# Fitting a nanobody to a LexA DNA-binding domain protein

A surface that mixes greasy side chains, charges and exposed backbone poses a chemical problem: a binder must cover the nonpolar parts without leaving buried polar groups short of partners. Our target, a LexA repressor DNA-binding domain-containing protein from Thermus, presents such a mixture across helices, strands and loops.

Target sequence: MTLSFLASLTAKRQETLKAFLVFLAREGRFPTGQELARTMGINPDSVWYRLRALSREGLVSRKGGVYTLTEKGLATVQALGSSVWKDDEEVQKALRLLGYGGAAEDKR

Starting nanobody (VHH): QLQLVESGGGLVQAGGSMRLSCAASGSGNVIFTGWHRQAPGKQRELVAAINNDDAYYDDSVKGRFTISRDNTKNTVYLQMNSLKVEDTAVYYCARLYRGSILHFYWGQGTQVTVSS

Predicted complex (target, then binder):
């Protein structure tokens, strides 16, 4: 994952990925589009547009009525979590659940 | 084909204990396992989760429930102590597996009923 790609992500795409992680931290599962809209406090039509954009970038995929991360999506949120979202406790909890917290930085 | 099987549910008096088990029949790169519950008329909620290094608990069960794993049996347990009537729910295990996409598998659920 390059810094150039991370810099190319719009604020709306980053916000949507962050909400995805927040939902995971809270609910221990992946969201439907409606659940994500409720998490973000925006209408479902806006969320569908944002999710379609993330899907075209290969970051998320829809399966069984919910949205999940691809390998590229997982790498992207890990990179954002190490930088832009370093101090967001809910994001860090989600990343630990995803296996990035094995050497937790504040305990080590 | 991967299947998750919950077991250990049943009827127990308030103050009692019960252990749930979640066994997986298939192989794969598991990221984490979570226990969820759904009480009548309520939404499914995360109760506890475990990955290789860390456990998480919802505040409503902290100090009463313990999640653990036995890697040799590919099984995750939820030890539930000091059970309350409000713990009555169907308990589901879910596992997140790594692949080309991340995928959750869910068990069928096991009923836990806590009587006063």
């Amino acid at each position: 994952m390059t810094l150039s790609f991370l810099a190319s992500l719009t604020a709306k795409r980053q916000e949507t990925l962050k909400a995805f992680l927040v939902f995971l931290a809270r609910e221990g599962r992946f969201p439907t589009g409606q659940e994500l809209a409720r998490t973000m406090g925006i209408n479902p039509d806006s969320v569908w547009y944002r999710l379609r954009a993330l899907s075209r970038e290969g970051l998320v995929s829809r399966k069984g009525g919910v949205y999940t991360l691809t390998e590229k999506g997982l790498a992207t949120v890990q990179a954002l979590g190490s930088s832009v979202w370093k101090d967001d406790e809910e994001v860090q909890k989600a990343l630990r659940l995803l296996g990035y917290g094995g050497a937790a930085e504040d305990k080590r | 084909q991967l299947q998750l099987v919950e077991s250990g549910g049943g009827l127990v008096q308030a103050g009692g204990s019960m252990r749930l088990s979640c066994a997986a029949s298939g192989s794969g790169n598991v990221i984490f396992t979570g226990w969820h519950r759904q009480a009548p008329g309520k939404q499914r909620e995360l109760v506890a989760a475990i990955n290789n290094d860390d456990a998480y608990y919802d505040d409503s069960v902290k100090g009463r429930f313990t999640i653990s794993r036995d890697n040799t049996k590919n099984t995750v347990y939820l030890q539930m102590n000091s059970l309350k009537v409000e713990d009555t729910a169907v308990y589901y295990c879910a596992r997140l597996y790594r692949g080309s996409i991340l995928h959750f598998y869910w068990g069928q659920g096991t009923q836990v009923t806590v009587s006063s």

Structures and outcomes alike come from computation, and nothing here is measured in an assay. Numbering is sequential along each chain and follows no antibody scheme. Every swap is in the binder, and each design is built from, and compared with, the best design so far.

## The target's 28–30 loop and neighboring helices

The first design combines D54E in CDR2 with F104Q in CDR3. D54 only grazes target R96 and K107, while F104 rests against target L24, G28, R29 and F30. Predicted engagement with the target intensifies, and both swaps are carried forward.

E54 still only brushes R96, but Q104 keeps the R29 contact and hydrogen-bonds to the backbone of G28 and F30. Binder H36 also gains a bond to the backbone of target E27. An amide plausibly suits this exposed loop better than a ring does, although neither swap is tested alone.

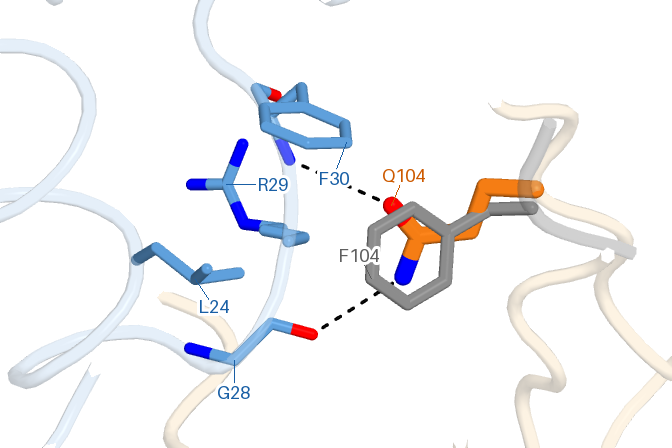
F104Q beside target L24, G28, R29 and F30, with the old side chain gray, the new one orange and target residues blue. Dashes in these pictures mark polar contacts in a single prediction; the discussion ignores those that don't recur across predictions.

F32L alters a CDR1 ring that spans target L24 and L97. The model predicts impaired binding, so F32 stays. Leucine reaches only L97, and binder I31 loses touch with target L98. The smaller side chain seems unable to bridge the two helices.

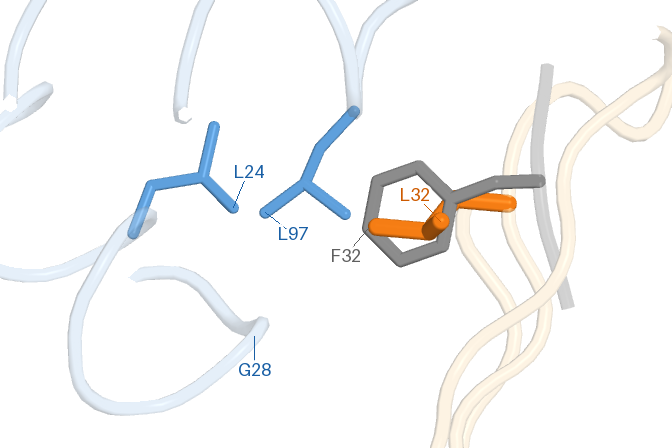
F32L with target L24, G28 and L97.

N51D replaces a CDR2 amide that hydrogen-bonds to the backbone of target R96. The complex is predicted to bind far less tightly than the best design so far, and N51 stays. No reliable arrangement emerges to inspect, but aspartate cannot donate a hydrogen bond as asparagine does, and its charge would probably face a carbonyl oxygen.

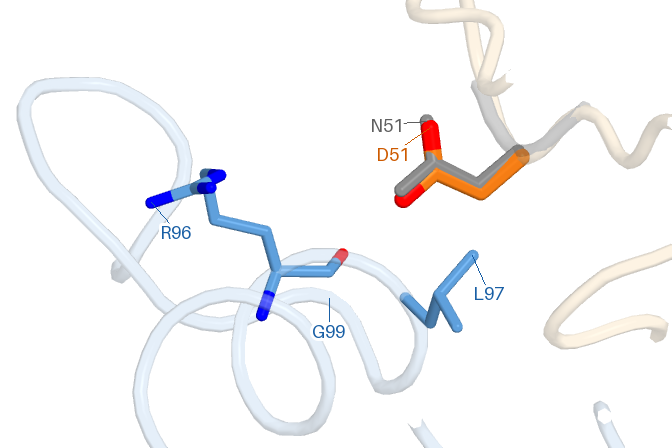
N51D laid onto the earlier design's pose, with target R96, L97 and G99.

Y56F removes the hydroxyl from a CDR2 ring now lying against target R96 and L97. The modeled complex suggests tighter binding, and the swap is kept. F56 retains those contacts and adds target K93, while binder N51 gains a bond to the backbone of L97. A plain ring may settle better against leucine and the hydrocarbon stems of lysine and arginine.

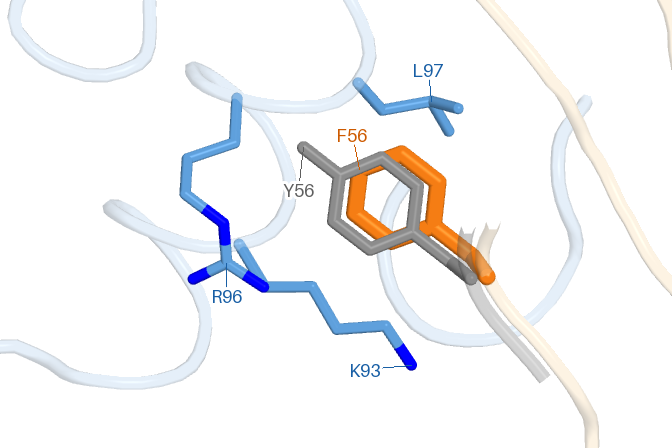
Y56F with target K93, R96 and L97.

## The target's strands and leucine patch

I101D changes a CDR3 residue nestled against target K63, T68 and T70. The predicted grip loosens, so I101 stays. Aspartate hydrogen-bonds to target S61 and still touches T70, but backbone bonds from binder S100 to target E71 and from binder L102 to target T68 disappear. The new bond apparently does not repay these losses and the cost of stripping water from a charge.

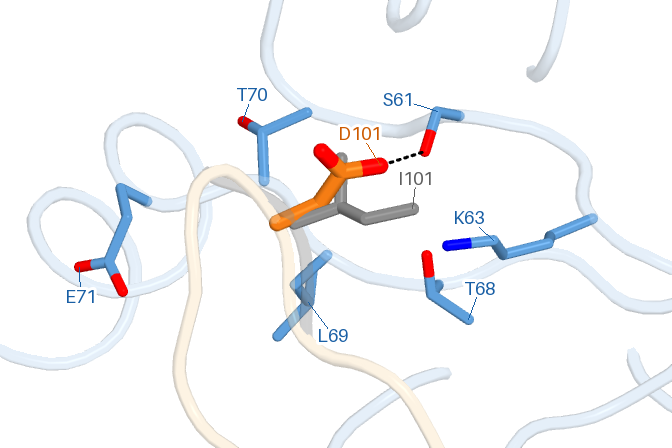
I101D with target S61, K63, T68, T70 and E71.

The next design pairs F32L with Q104L. F32 contacts target L24, G28 and L97, while Q104 bonds to the backbone of target G28 and F30 and leans on R29. Predicted engagement fades sharply, and neither swap is kept. The model cannot place this binder with confidence. F32L is already unfavorable alone, and removing the amide at 104 probably compounds the damage.

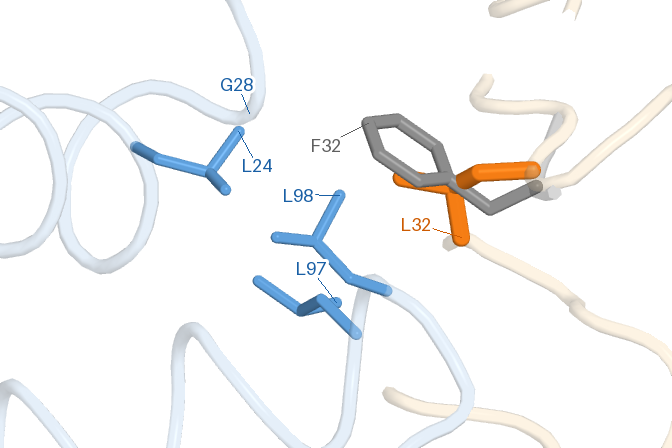
F32L with target L24, G28, L97 and L98.

F32Q puts a polar side chain in place of the ring touching target L24, G28 and L97. The model predicts severely impaired binding, and F32 remains. Glutamine scarcely reaches L97, and binder Q104 loses its bond to target F30. The amide that seems to suit the loop likely finds no partner among leucines.

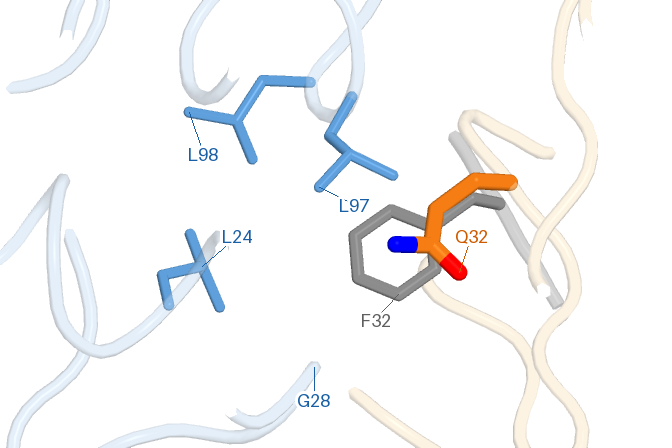
F32Q with target L24, G28, L97 and L98.

F56I and I101G come together. F56 covers target K93, R96 and L97, and I101 meets target K63, T68 and T70. This complex is expected to bind less tightly than the best design so far, so both swaps are dropped. I56 holds only K93, and G101 merely skims target L69, T70 and E71. Lost packing is the likely cause, though we cannot divide it between the sites.

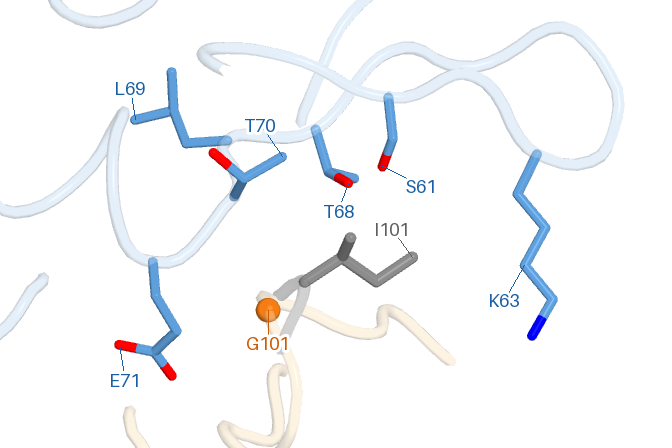
I101G with target K63, T68, L69, T70 and E71.

I31F with F32I exchanges two CDR1 neighbors: I31 touches target L98, and F32 touches target L24, G28 and L97. Modeling suggests much looser binding, and the original order stays. No dependable structure results. Since composition is unchanged, the position of the ring appears to matter more than overall greasiness.

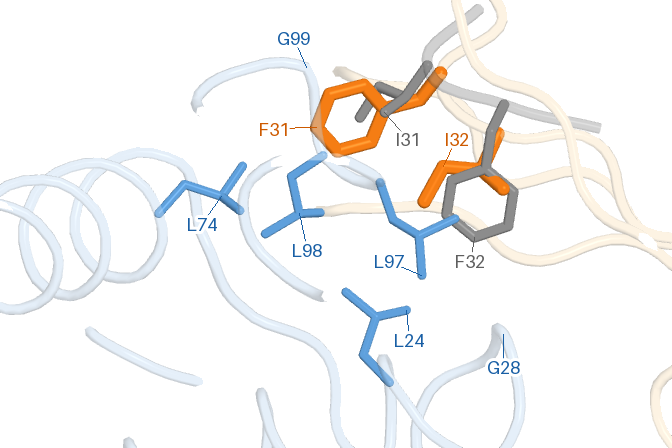
I31F and F32I with target L24, G28, L74, L97 and L98.

I101T returns to the residue lying against target K63, T68 and T70. The predicted grip neither tightens nor loosens appreciably, and isoleucine is retained. Threonine keeps only the T68 contact, and binder Q104 loses its bond to target F30. Being uncharged and β-branched like isoleucine may be enough here.

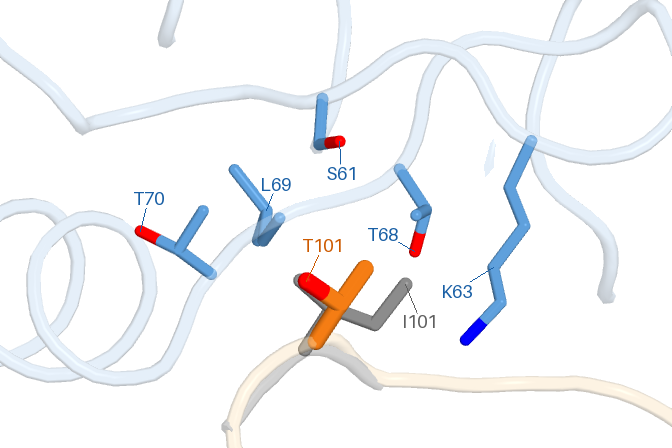
I101T with target S61, K63, T68, L69 and T70.

## CDR3 near target K63 and E71, and the flanking contacts

S100R and H103T both alter CDR3. S100 makes a backbone-to-backbone hydrogen bond with target E71, and H103 rests on target K63. Predicted engagement intensifies, and both swaps join the best design so far.

R100 preserves the backbone bond, and T103 both touches and hydrogen-bonds to K63. Binder I101 trades its earlier contacts for target S61. The threonine hydroxyl is a plausible contributor, and the arginine shows no salt bridge to E71, but this design cannot separate the swaps.

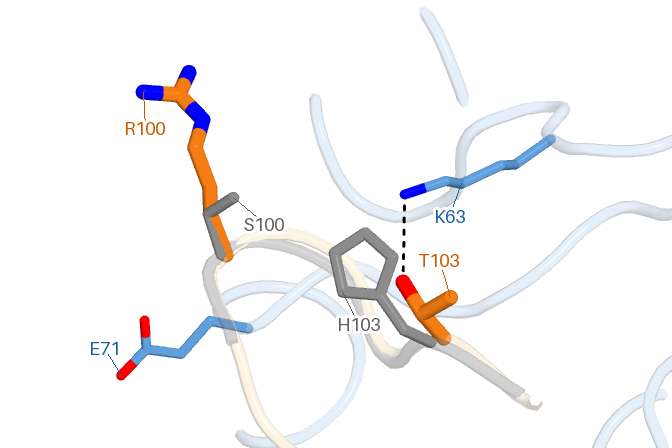
S100R and H103T with target K63 and E71.

F32L with F56L replaces two rings, the first against target L24, G28 and L97 and the second against target K93, R96 and L97. The model predicts greatly impaired binding, so both rings stay. The binder's placement is too uncertain to read contacts, but shrinking both side chains may leave L97 poorly covered.

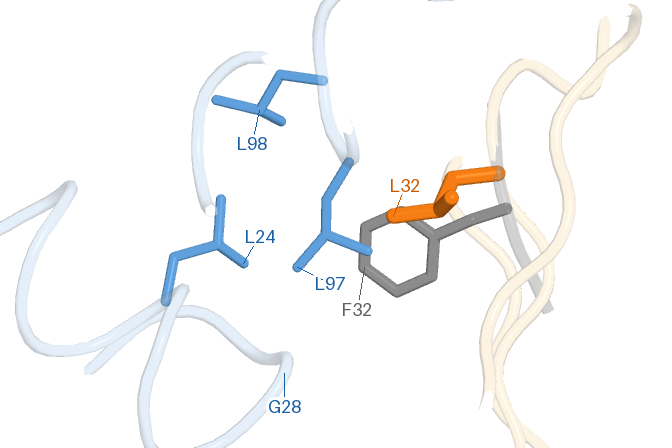
F32L with target L24, G28, L97 and L98.

R98F and I101Y add rings to CDR3. Binder R98 is only in glancing contact with target L74 and Y100, and I101 sits against target S61. The complex is predicted to bind far less tightly, and neither swap is kept. Crowding is possible, but without a trustworthy structure the cause remains open.

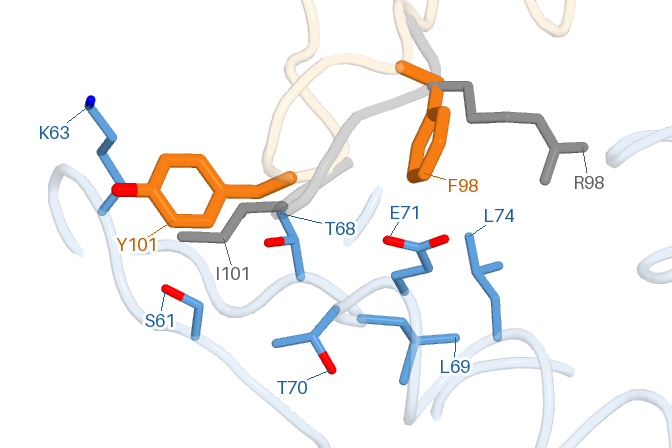
R98F and I101Y with target S61, K63, T68, E71 and L74.

R100G removes the side chain from a residue whose backbone bonds to target E71. The modeled complex suggests essentially unchanged binding, and R100 stays. Glycine keeps that bond, while binder R98 settles against target E71 and L74 and binder I101 regains target T68. The arginine side chain at 100 thus seems dispensable, which points toward H103T as the source of the earlier gain.

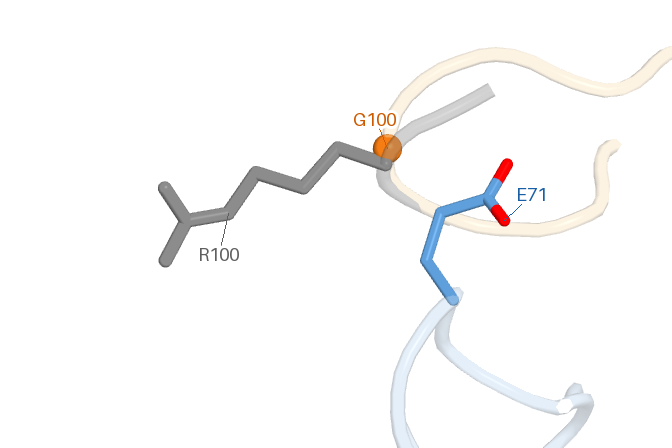
R100G with target E71.

I31V shortens the CDR1 side chain touching target L98. The predicted grip stays about the same, and I31 is retained. Valine still reaches L98, which probably explains the tolerance. Elsewhere, binder I101 shifts from target S61 back to K63, T68 and T70.

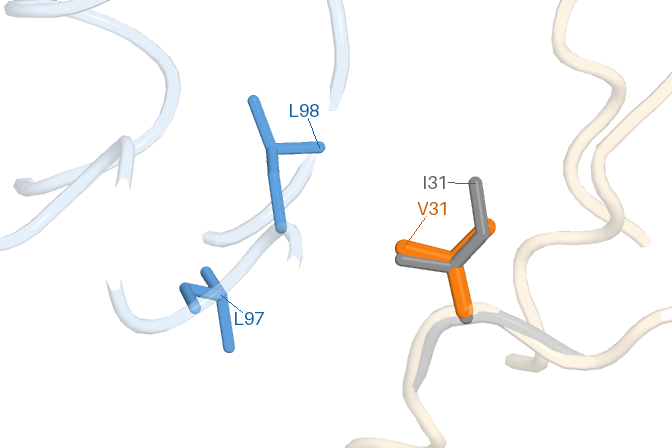
I31V with target L97 and L98.

I101D is now paired with T103P. I101 contacts target S61, and T103 hydrogen-bonds to target K63. Predicted engagement fades, and both swaps are discarded. D101 bonds to S61 and, through its backbone, to target T68, but proline hardly meets K63. Binder L102 also loses its backbone bonds to target T68 and L69. Either swap could be disturbing how CDR3 lies along this strand.

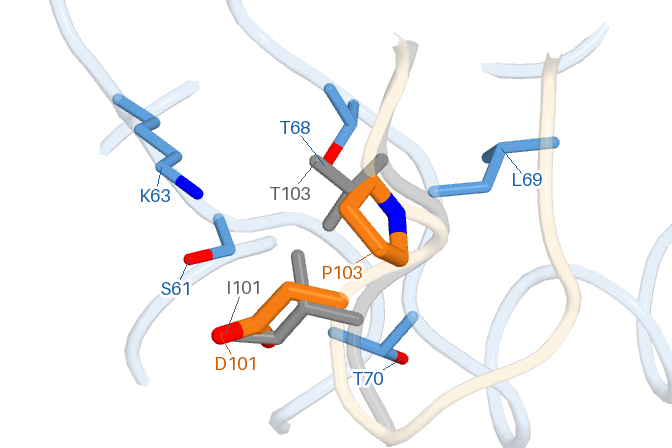
I101D and T103P with target S61, K63, T68, L69 and T70.

## The target's 93–98 helix and 28–30 loop

N51L replaces the amide that bonds to the backbone of target R96 and L97. The model predicts severely impaired binding, so N51 stays. No credible placement is found. Leucine and aspartate differ greatly, yet neither side chain donates a hydrogen bond, which suggests that a donor is what this helix end needs.

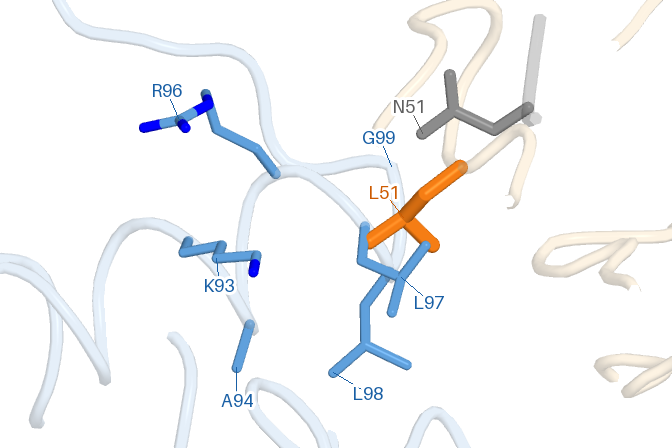
N51L laid onto the earlier design's pose, with target K93, R96, L97 and L98.

Q104W changes the residue that bonds to the backbone of target G28 and leans on target R29. The complex is expected to bind far less tightly than the best design so far, and Q104 stays. Tryptophan covers target L24, G28, R29 and F30, as the starting phenylalanine does, but makes no bond to G28. Binder F32 also loses target G28, and binder N51 its bond to target L97. The bulky ring probably sacrifices polar pairing and unsettles other contacts.

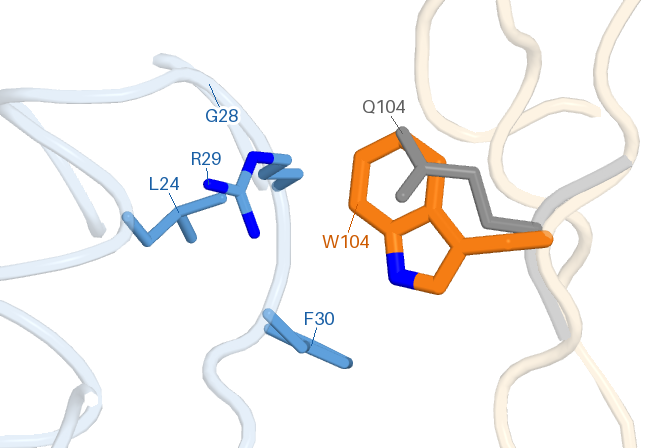
Q104W with target L24, G28, R29 and F30.

I31F comes with F56L. I31 touches target L98, and F56 lies across target K93, R96 and L97. The modeled complex suggests looser binding, and neither swap is kept. F31 adds target L74, but L56 loses R96, and binder N51 loses its bond to L97. Losses along the helix may outweigh the added contact, although the swaps are not separated.

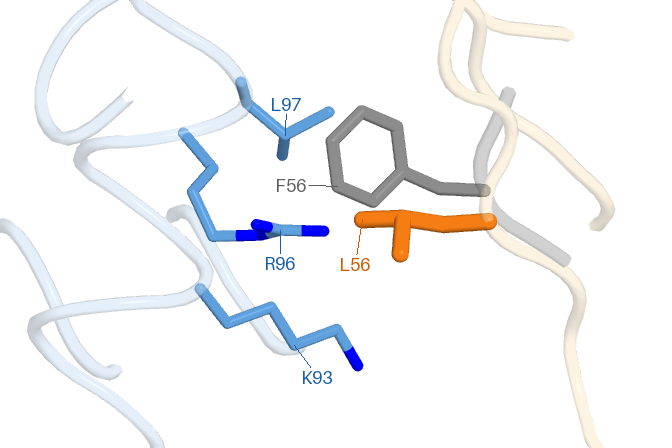
F56L with target K93, R96 and L97.

## The whole interface

The best design overall carries D54E, Y56F, S100R, H103T and F104Q. It is predicted to bind far better than the start, and its interface is modeled with confidence.

Final sequence: QLQLVESGGGLVQAGGSMRLSCAASGSGNVIFTGWHRQAPGKQRELVAAINNDEAFYDDSVKGRFTISRDNTKNTVYLQMNSLKVEDTAVYYCARLYRGRILTQYWGQGTQVTVSS

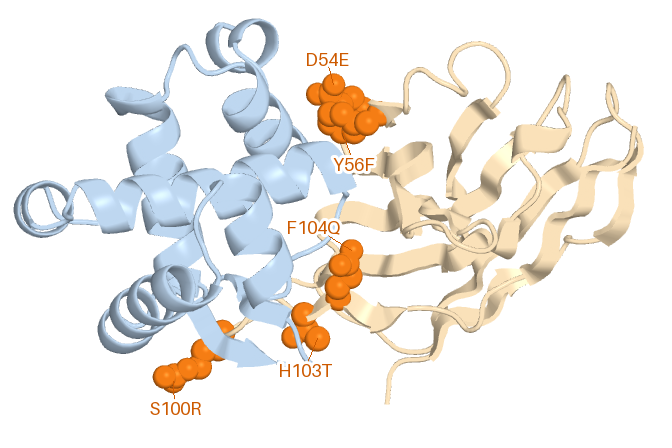
The final complex, with the target pale blue, the binder pale orange and side chains that differ from the start as orange spheres.

The predictions favor phenylalanine at binder position 32, bridging target L24 and L97, and at 56, along target K93, R96 and L97. Where the target exposes backbone, they favor amides: N51 at the helix end and Q104 at the loop. Along the strands, they favor a CDR3 that keeps its backbone bonds to target T68, L69 and E71, probably helped by a small hydroxyl side chain at 103 facing target K63. Binder E54 forms a salt bridge with target R96 in the final model, though its own contribution is untested.

There is some freedom in the binder: isoleucine or valine at 31, arginine or glycine at 100, and isoleucine or threonine at 101. The predictions argue against giving up the ring at 32, removing the donor at 51, placing aspartate at 101 or forcing a bulky ring into 104.